# A minibinder for the strand edge and helix of a DUF6894 protein

The binder covered an exposed β-strand edge and the neighbouring helix of a DUF6894 domain-containing protein from an unclassified Methylobacterium. All structures and binding outcomes described here were computed, and none was measured.

Target sequence: MPRFYFDFQTDSLRLDDEEGFEWESLETGRREALRTLGEIAKEALSKGNEQTLNASIRDVDGRVAYTATVTVTGTWHQASIEPVSRPRERG

Starting binder: SEIKTLLQSFEITLTESNGNVRTVYVDKYERFDEDTGEYVIRYDLYAPAKGMEKKPLEDDDEFVDALVEALN

Co-folded model of the target and the binder:
Amino acid sequence: MPRFYFDFQTDSLRLDDEEGFEWESLETGRREALRTLGEIAKEALSKGNEQTLNASIRDVDGRVAYTATVTVTGTWHQASIEPVSRPRERG
Amino acid sequence: SEIKTLLQSFEITLTESNGNVRTVYVDKYERFDEDTGEYVIRYDLYAPAKGMEKKPLEDDDEFVDALVEALN
């Protein structure tokens, strides 16, 4: 099976794949990359962070065979946040 | 009977080297859980270009599955 190398980059982190993975096809690798991007995007949502996420798939010759960019942008709804109703300072 | 407070709205855009572009919308809201007396965070996911109607999601695995489906 062909071997592919998965590289991921966020605004604060870069992960370069040194080992690689053997997959049946580039499409299988693309699906795995999308799942990883989805997991990272979910973390960004949980923290309320905007981020740009990049994924690359390289072949054994070092050629980039696929790239993806995910941009997470958000809008706060200020009237929806009532921090006083949550903490009980007197308790 | 539903007490919901919208906290953030997100736009998630995917651009792939194969030429695909996808946009997914996510609403993050706070809901009061009357059974536990606690506020809990929930997400609604919406991908109109893929015909995916707004979908409330309960946990991280369900969310990631729905997001990956919408981005695919």

The first strand of the 72-residue binder paired with the target's strand from Thr67 to His77, while its helix lay against the target's helix from Arg30 to Ser46. Each candidate was compared with the parent sequence, meaning the best design up to that point. All substitutions were in the binder.

## Binder loops and the target helix's end

Candidate 1 combined Ser17→Glu and Lys28→Gln. Ser17 had hydrogen-bonded to target Thr67, and Lys28 to the backbone of target Leu45 and Ser46. It ranked about level with the parent, which was retained. Glu17 kept the backbone pairing and reached target Tyr66, whereas Gln28 only grazed Leu45. The lysine's hydrogen bonds seemed dispensable, unless Glu17 offset their loss.

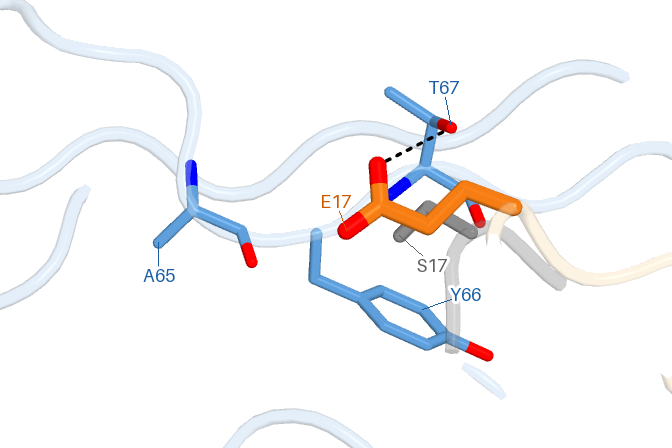
Ser17→Glu beside target Tyr66 and Thr67, with the old side chain gray, the new one orange and target residues blue. The close-ups each come from a single predicted structure, whose polar contacts are dashed; the text counts only contacts that most of the models share.

Candidate 2 carried Lys4→Trp, in a loop, and Glu53→Tyr, in the fourth strand. Neither original residue had touched the target consistently. This design ranked better and became the parent sequence. The aromatic replacements made no steady target contacts either, so the interface did not explain the gain, and neither substitution could be credited alone.

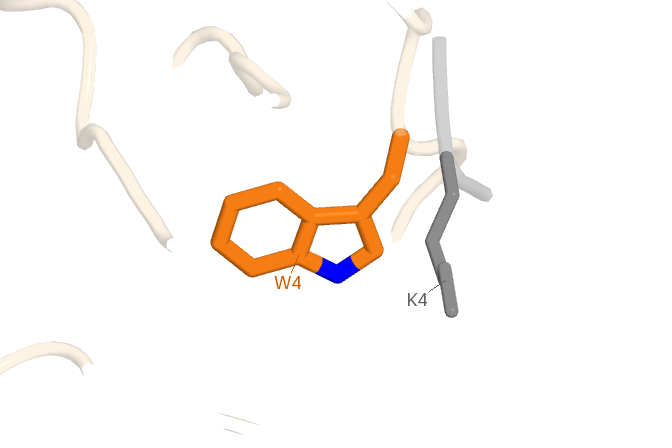
Lys4→Trp, with no target residue near enough to draw.

Candidate 3 made Val26→Glu and Lys28→Val in the second strand, where Val26 had rested on target Leu45 and Lys28 had bonded to the backbone of Leu45 and Ser46. It ranked worse and was dropped. The pose shifted, with Glu26 scarcely reaching Leu45 and Val28 losing steady contact. Since Gln28 had been tolerated, a charge beside the hydrophobic Leu45 was a plausible cause, although Val28 may have contributed.

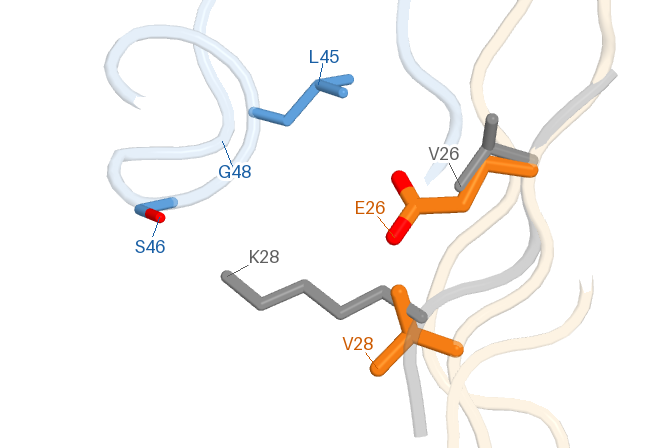
Val26→Glu and Lys28→Val near target Leu45, Ser46 and Gly48.

## The paired strand and its flanks

Candidate 4 introduced Ser9→Thr, at a residue that had paired with target Thr75 and both touched and hydrogen-bonded to His77. The ranking hardly moved, and the parent stayed. Threonine preserved those contacts, probably because it also offers a small side chain with a hydroxyl.

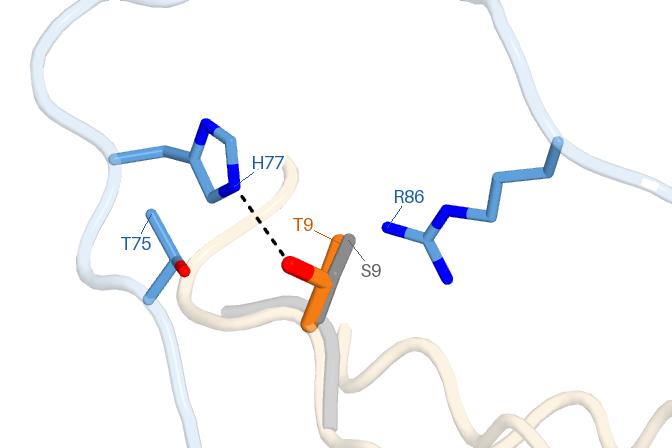
Ser9→Thr near target Thr75, His77 and Arg86, with the parent overlaid on the new pose.

Candidate 5 joined Leu6→Asn with Glu16→Trp at opposite ends of the first strand. Leu6 had lain against target His77, while Glu16 had formed a salt bridge with target Arg30 and a hydrogen bond with Tyr66. The pair ranked about the same as the parent and was not kept. Asn6 still met His77, and Trp16 settled against Arg30, Tyr66 and Ala68. Its broad ring may have compensated for the lost polar bonds.

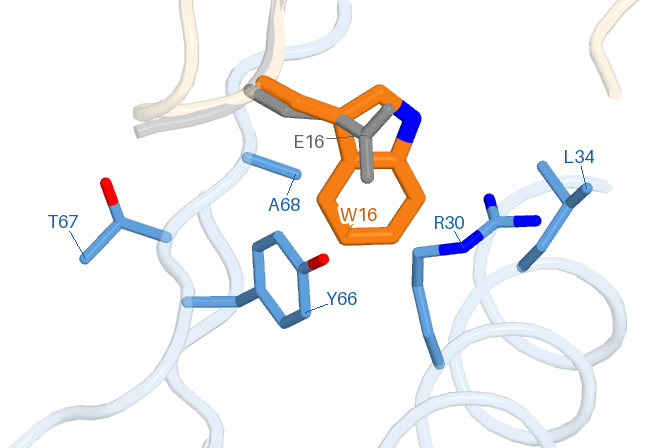
Glu16→Trp among target Arg30, Leu34, Tyr66, Thr67 and Ala68.

Candidate 6 tried Tyr43→Phe in the third strand and Asn72→Gln at the C-terminus. Tyr43 had contacted target Lys42 and Leu45, and Asn72 had hydrogen-bonded to Arg30. Ranking neither better nor worse, it left the parent in place. Phe43 held the same contacts, suggesting that the hydroxyl was unnecessary, while Gln72 traded the Arg30 bond for contact with Leu34.

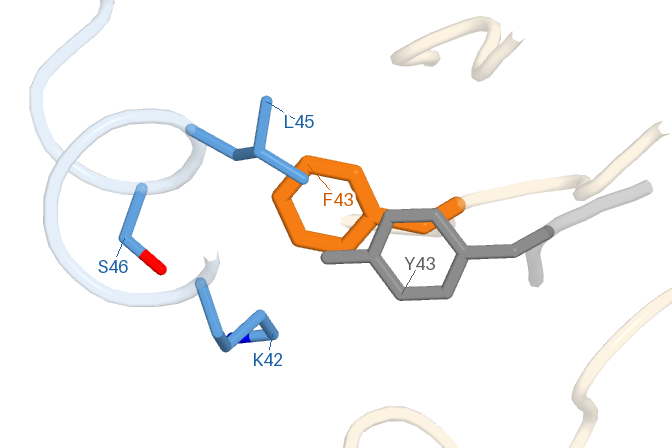
Tyr43→Phe beside target Lys42, Leu45 and Ser46.

Candidate 7 had only Glu16→Phe, replacing the binder's partner for target Arg30 and Tyr66. It ranked far worse and was discarded. In a shifted pose, Phe16 merely brushed target Thr69 and Val70, and binder Ser17 lost a hydrogen bond to the Thr67 backbone. Bulk or loss of charge alone seemed unlikely explanations, given the tolerance of Trp16 alongside Asn6. More probably, phenylalanine gave up the Tyr66 site without finding a comparable hold.

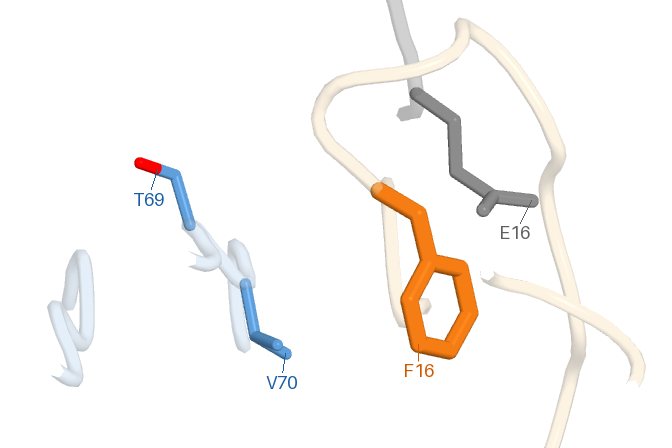
Glu16→Phe near target Thr69 and Val70, with the parent overlaid on the new pose.

## Outer loops and the helix face

Candidate 8 placed Ala49→Glu and Leu57→Asp at loop positions that had lacked steady target contact. Its rank was essentially unchanged, so the parent remained. Both acids also stayed clear of the target, presumably leaving their charges to the solvent.

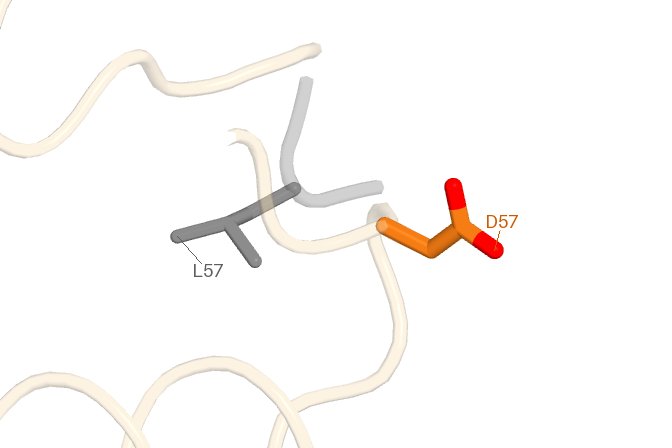
Leu57→Asp, with the parent overlaid on the new pose and no target residue within drawing range.

Candidate 9 paired Tyr43→Pro with Asp65→Phe. Tyr43 had covered target Lys42 and Leu45, and Asp65, in the binder's helix, had made a salt bridge with Arg35. The result ranked worse and was set aside. Neither replacement kept a steady target contact. Proline also lacks the backbone NH used in sheet pairing and may have disturbed the third strand, but its effect could not be separated from the lost salt bridge.

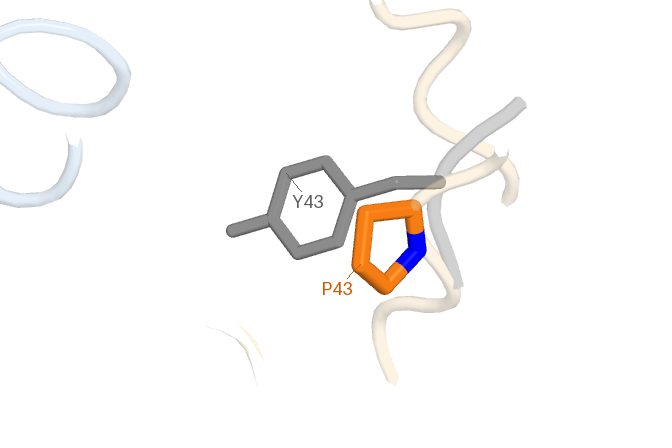
Tyr43→Pro, with the parent overlaid on the new pose and no target residue close enough to show.

Candidate 10 reversed a loop charge with Lys55→Glu, where the lysine had made no lasting target contact. It ranked much like the parent and was not adopted. Glu55 was equally detached, which probably made its charge unimportant, although binder Val26 lost contact with target Leu45.

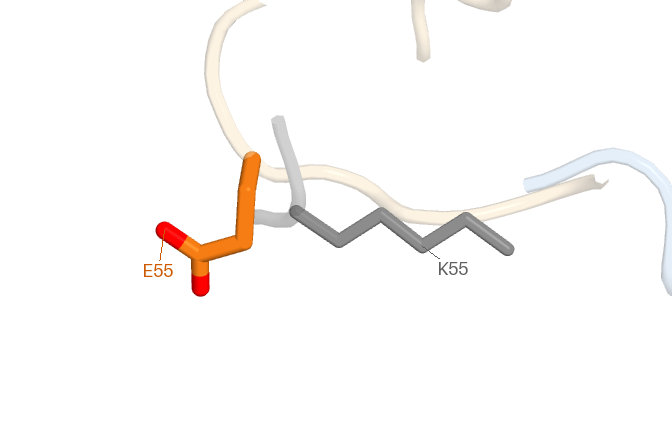
Lys55→Glu, with no target residue nearby to display.

## Along the strand edge

Candidate 11 shortened a first-strand side chain with Phe10→Val. The ring had touched target Leu45, Val72 and Gly74. The ranking held about steady, and the parent was kept. Of those partners Val10 retained Leu45, while binder Gln8 gained a hydrogen bond to the Leu45 backbone. A smaller hydrophobic residue appeared sufficient here.

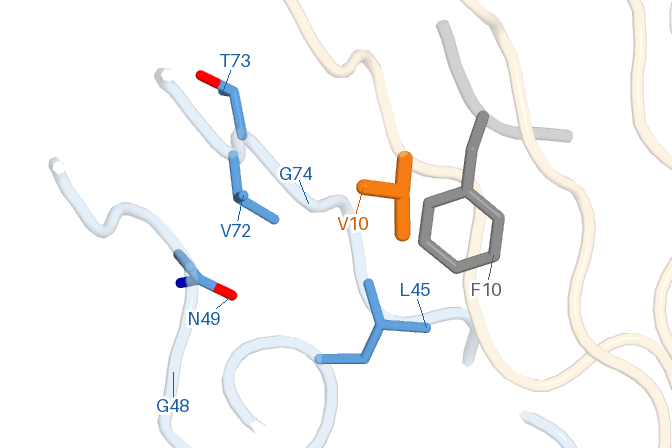
Phe10→Val near target Leu45, Gly48, Val72 and Gly74.

Candidate 12 made Ser17→Ile just beyond the first strand, where serine had hydrogen-bonded to and rested on target Thr67. It ranked on a par with the parent and went no further. Ile17 lost a hydrogen bond but kept the backbone pairing and leaned on Tyr66 and Thr67. Together with Glu17, this suggested that the main chain mattered more than the side chain.

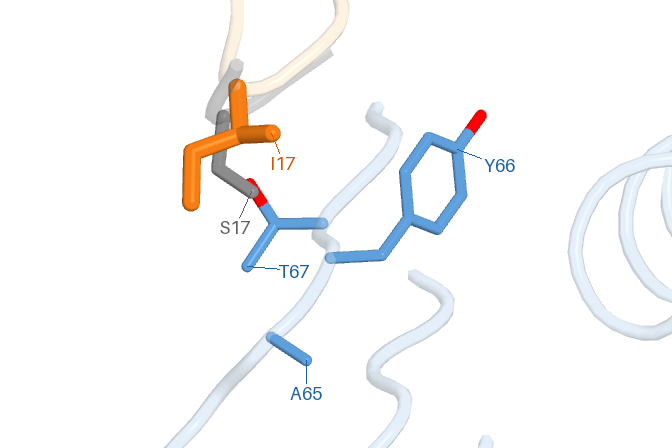
Ser17→Ile beside target Ala65, Tyr66 and Thr67.

Candidate 13 carried Glu11→Asp, at a position that had bonded to target Thr73 through its backbone. No real difference in rank followed, and the parent stood. Asp11 made the same bonds, which likely did not depend on side-chain length.

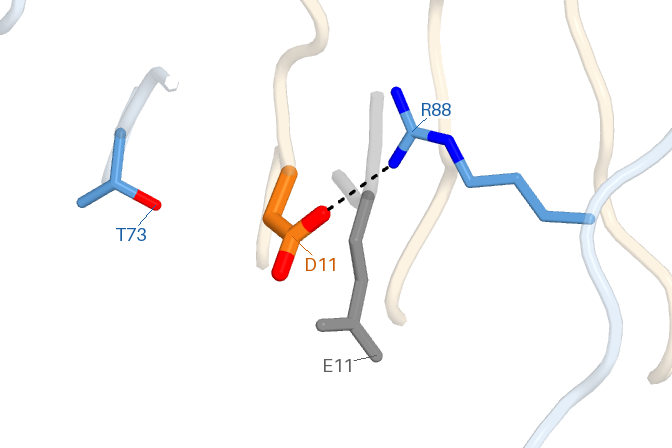
Glu11→Asp near target Thr73 and Arg88.

Candidate 14 combined Leu6→Gln and Ile12→Leu. Leu6 had touched target His77, and Ile12 had sat against Leu45 and Val72. This pair ranked about even with the parent and was not carried forward. Gln6 maintained the His77 contact, as Asn6 had, suggesting that the site did not require a hydrophobic residue. Leu12 held Val72 but let go of Leu45.

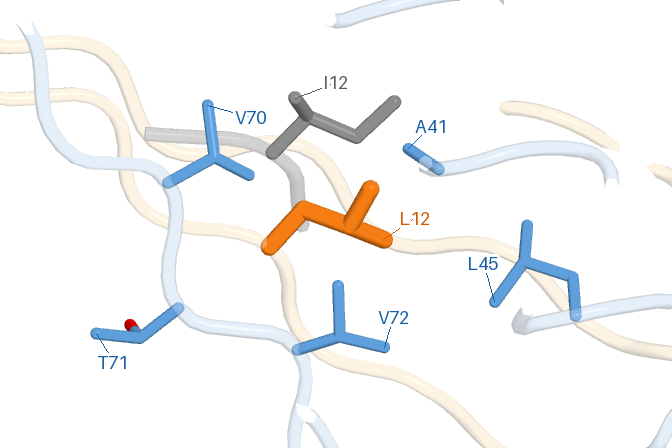
Ile12→Leu among target Ala41, Leu45, Val70 and Val72.

Candidate 15 tested Ile12→Leu alone, again replacing the side chain against target Leu45 and Val72. It ranked similarly to the parent, which was again retained. Leu12 lay on Val70 and Val72, apparently exchanging one hydrophobic contact for a comparable one.

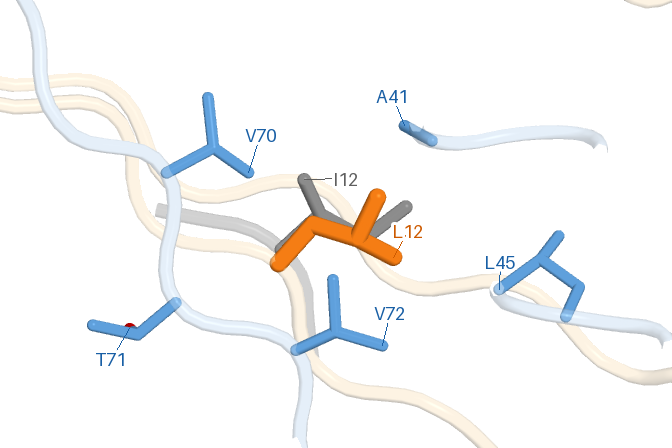
Ile12→Leu as a single substitution, near target Leu45, Val70 and Val72.

Candidate 16 introduced Glu16→Asp, shortening the acid that had engaged target Arg30 and Tyr66. It ranked better and became the parent sequence. Asp16 lost the salt bridge but kept the Tyr66 hydrogen bond and nestled against Tyr66 and Ala68. Binder Asn18 also came onto Tyr66. The shorter side chain may have seated this end of the strand more snugly. Glu, Trp and Asp had all touched Tyr66, whereas Phe had not.

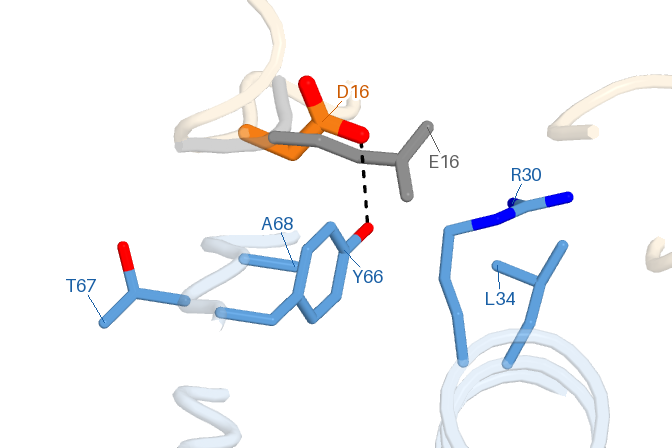
Glu16→Asp among target Arg30, Leu34, Tyr66, Thr67 and Ala68.

## The resulting interface

Candidate 16 was the best design overall, carrying Lys4→Trp, Glu53→Tyr and Glu16→Asp. It ranked better than the starting binder, and its interface was predicted with confidence.

Final binder: SEIWTLLQSFEITLTDSNGNVRTVYVDKYERFDEDTGEYVIRYDLYAPAKGMYKKPLEDDDEFVDALVEALN

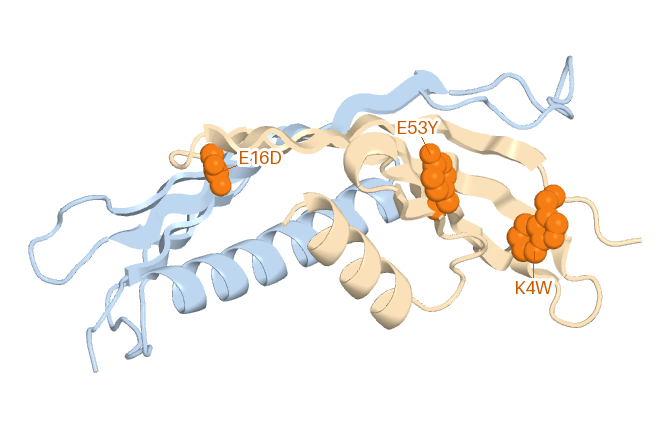
The final complex, with the target pale blue, the binder pale orange and side chains that differ from the start as orange spheres.

The predictions favored a binder strand paired along target Thr67 to His77, with side-chain latitude at binder positions 6, 9, 11 and 17. Position 16 did best as Asp, hydrogen-bonded to target Tyr66, and did not need a salt bridge to Arg30. Trp4 and Tyr53 were favored together for reasons the contacts left unexplained.

Around target Leu45 and Val72, the predictions favored hydrophobic binder residues: Phe or Val at 10, Ile or Leu at 12, Val at 26, and Tyr or Phe at 43. The final model also placed binder Phe63, Val64, Leu67 and Val68 on the target helix, with salt bridges from binder Asp60 to Lys42, Asp65 to Arg35, and Asp27 to Arg88 and Arg90. None of these positions was varied alone. The predictions argued most strongly against Phe16, and also against Glu26 combined with Val28 and Pro43 combined with Phe65.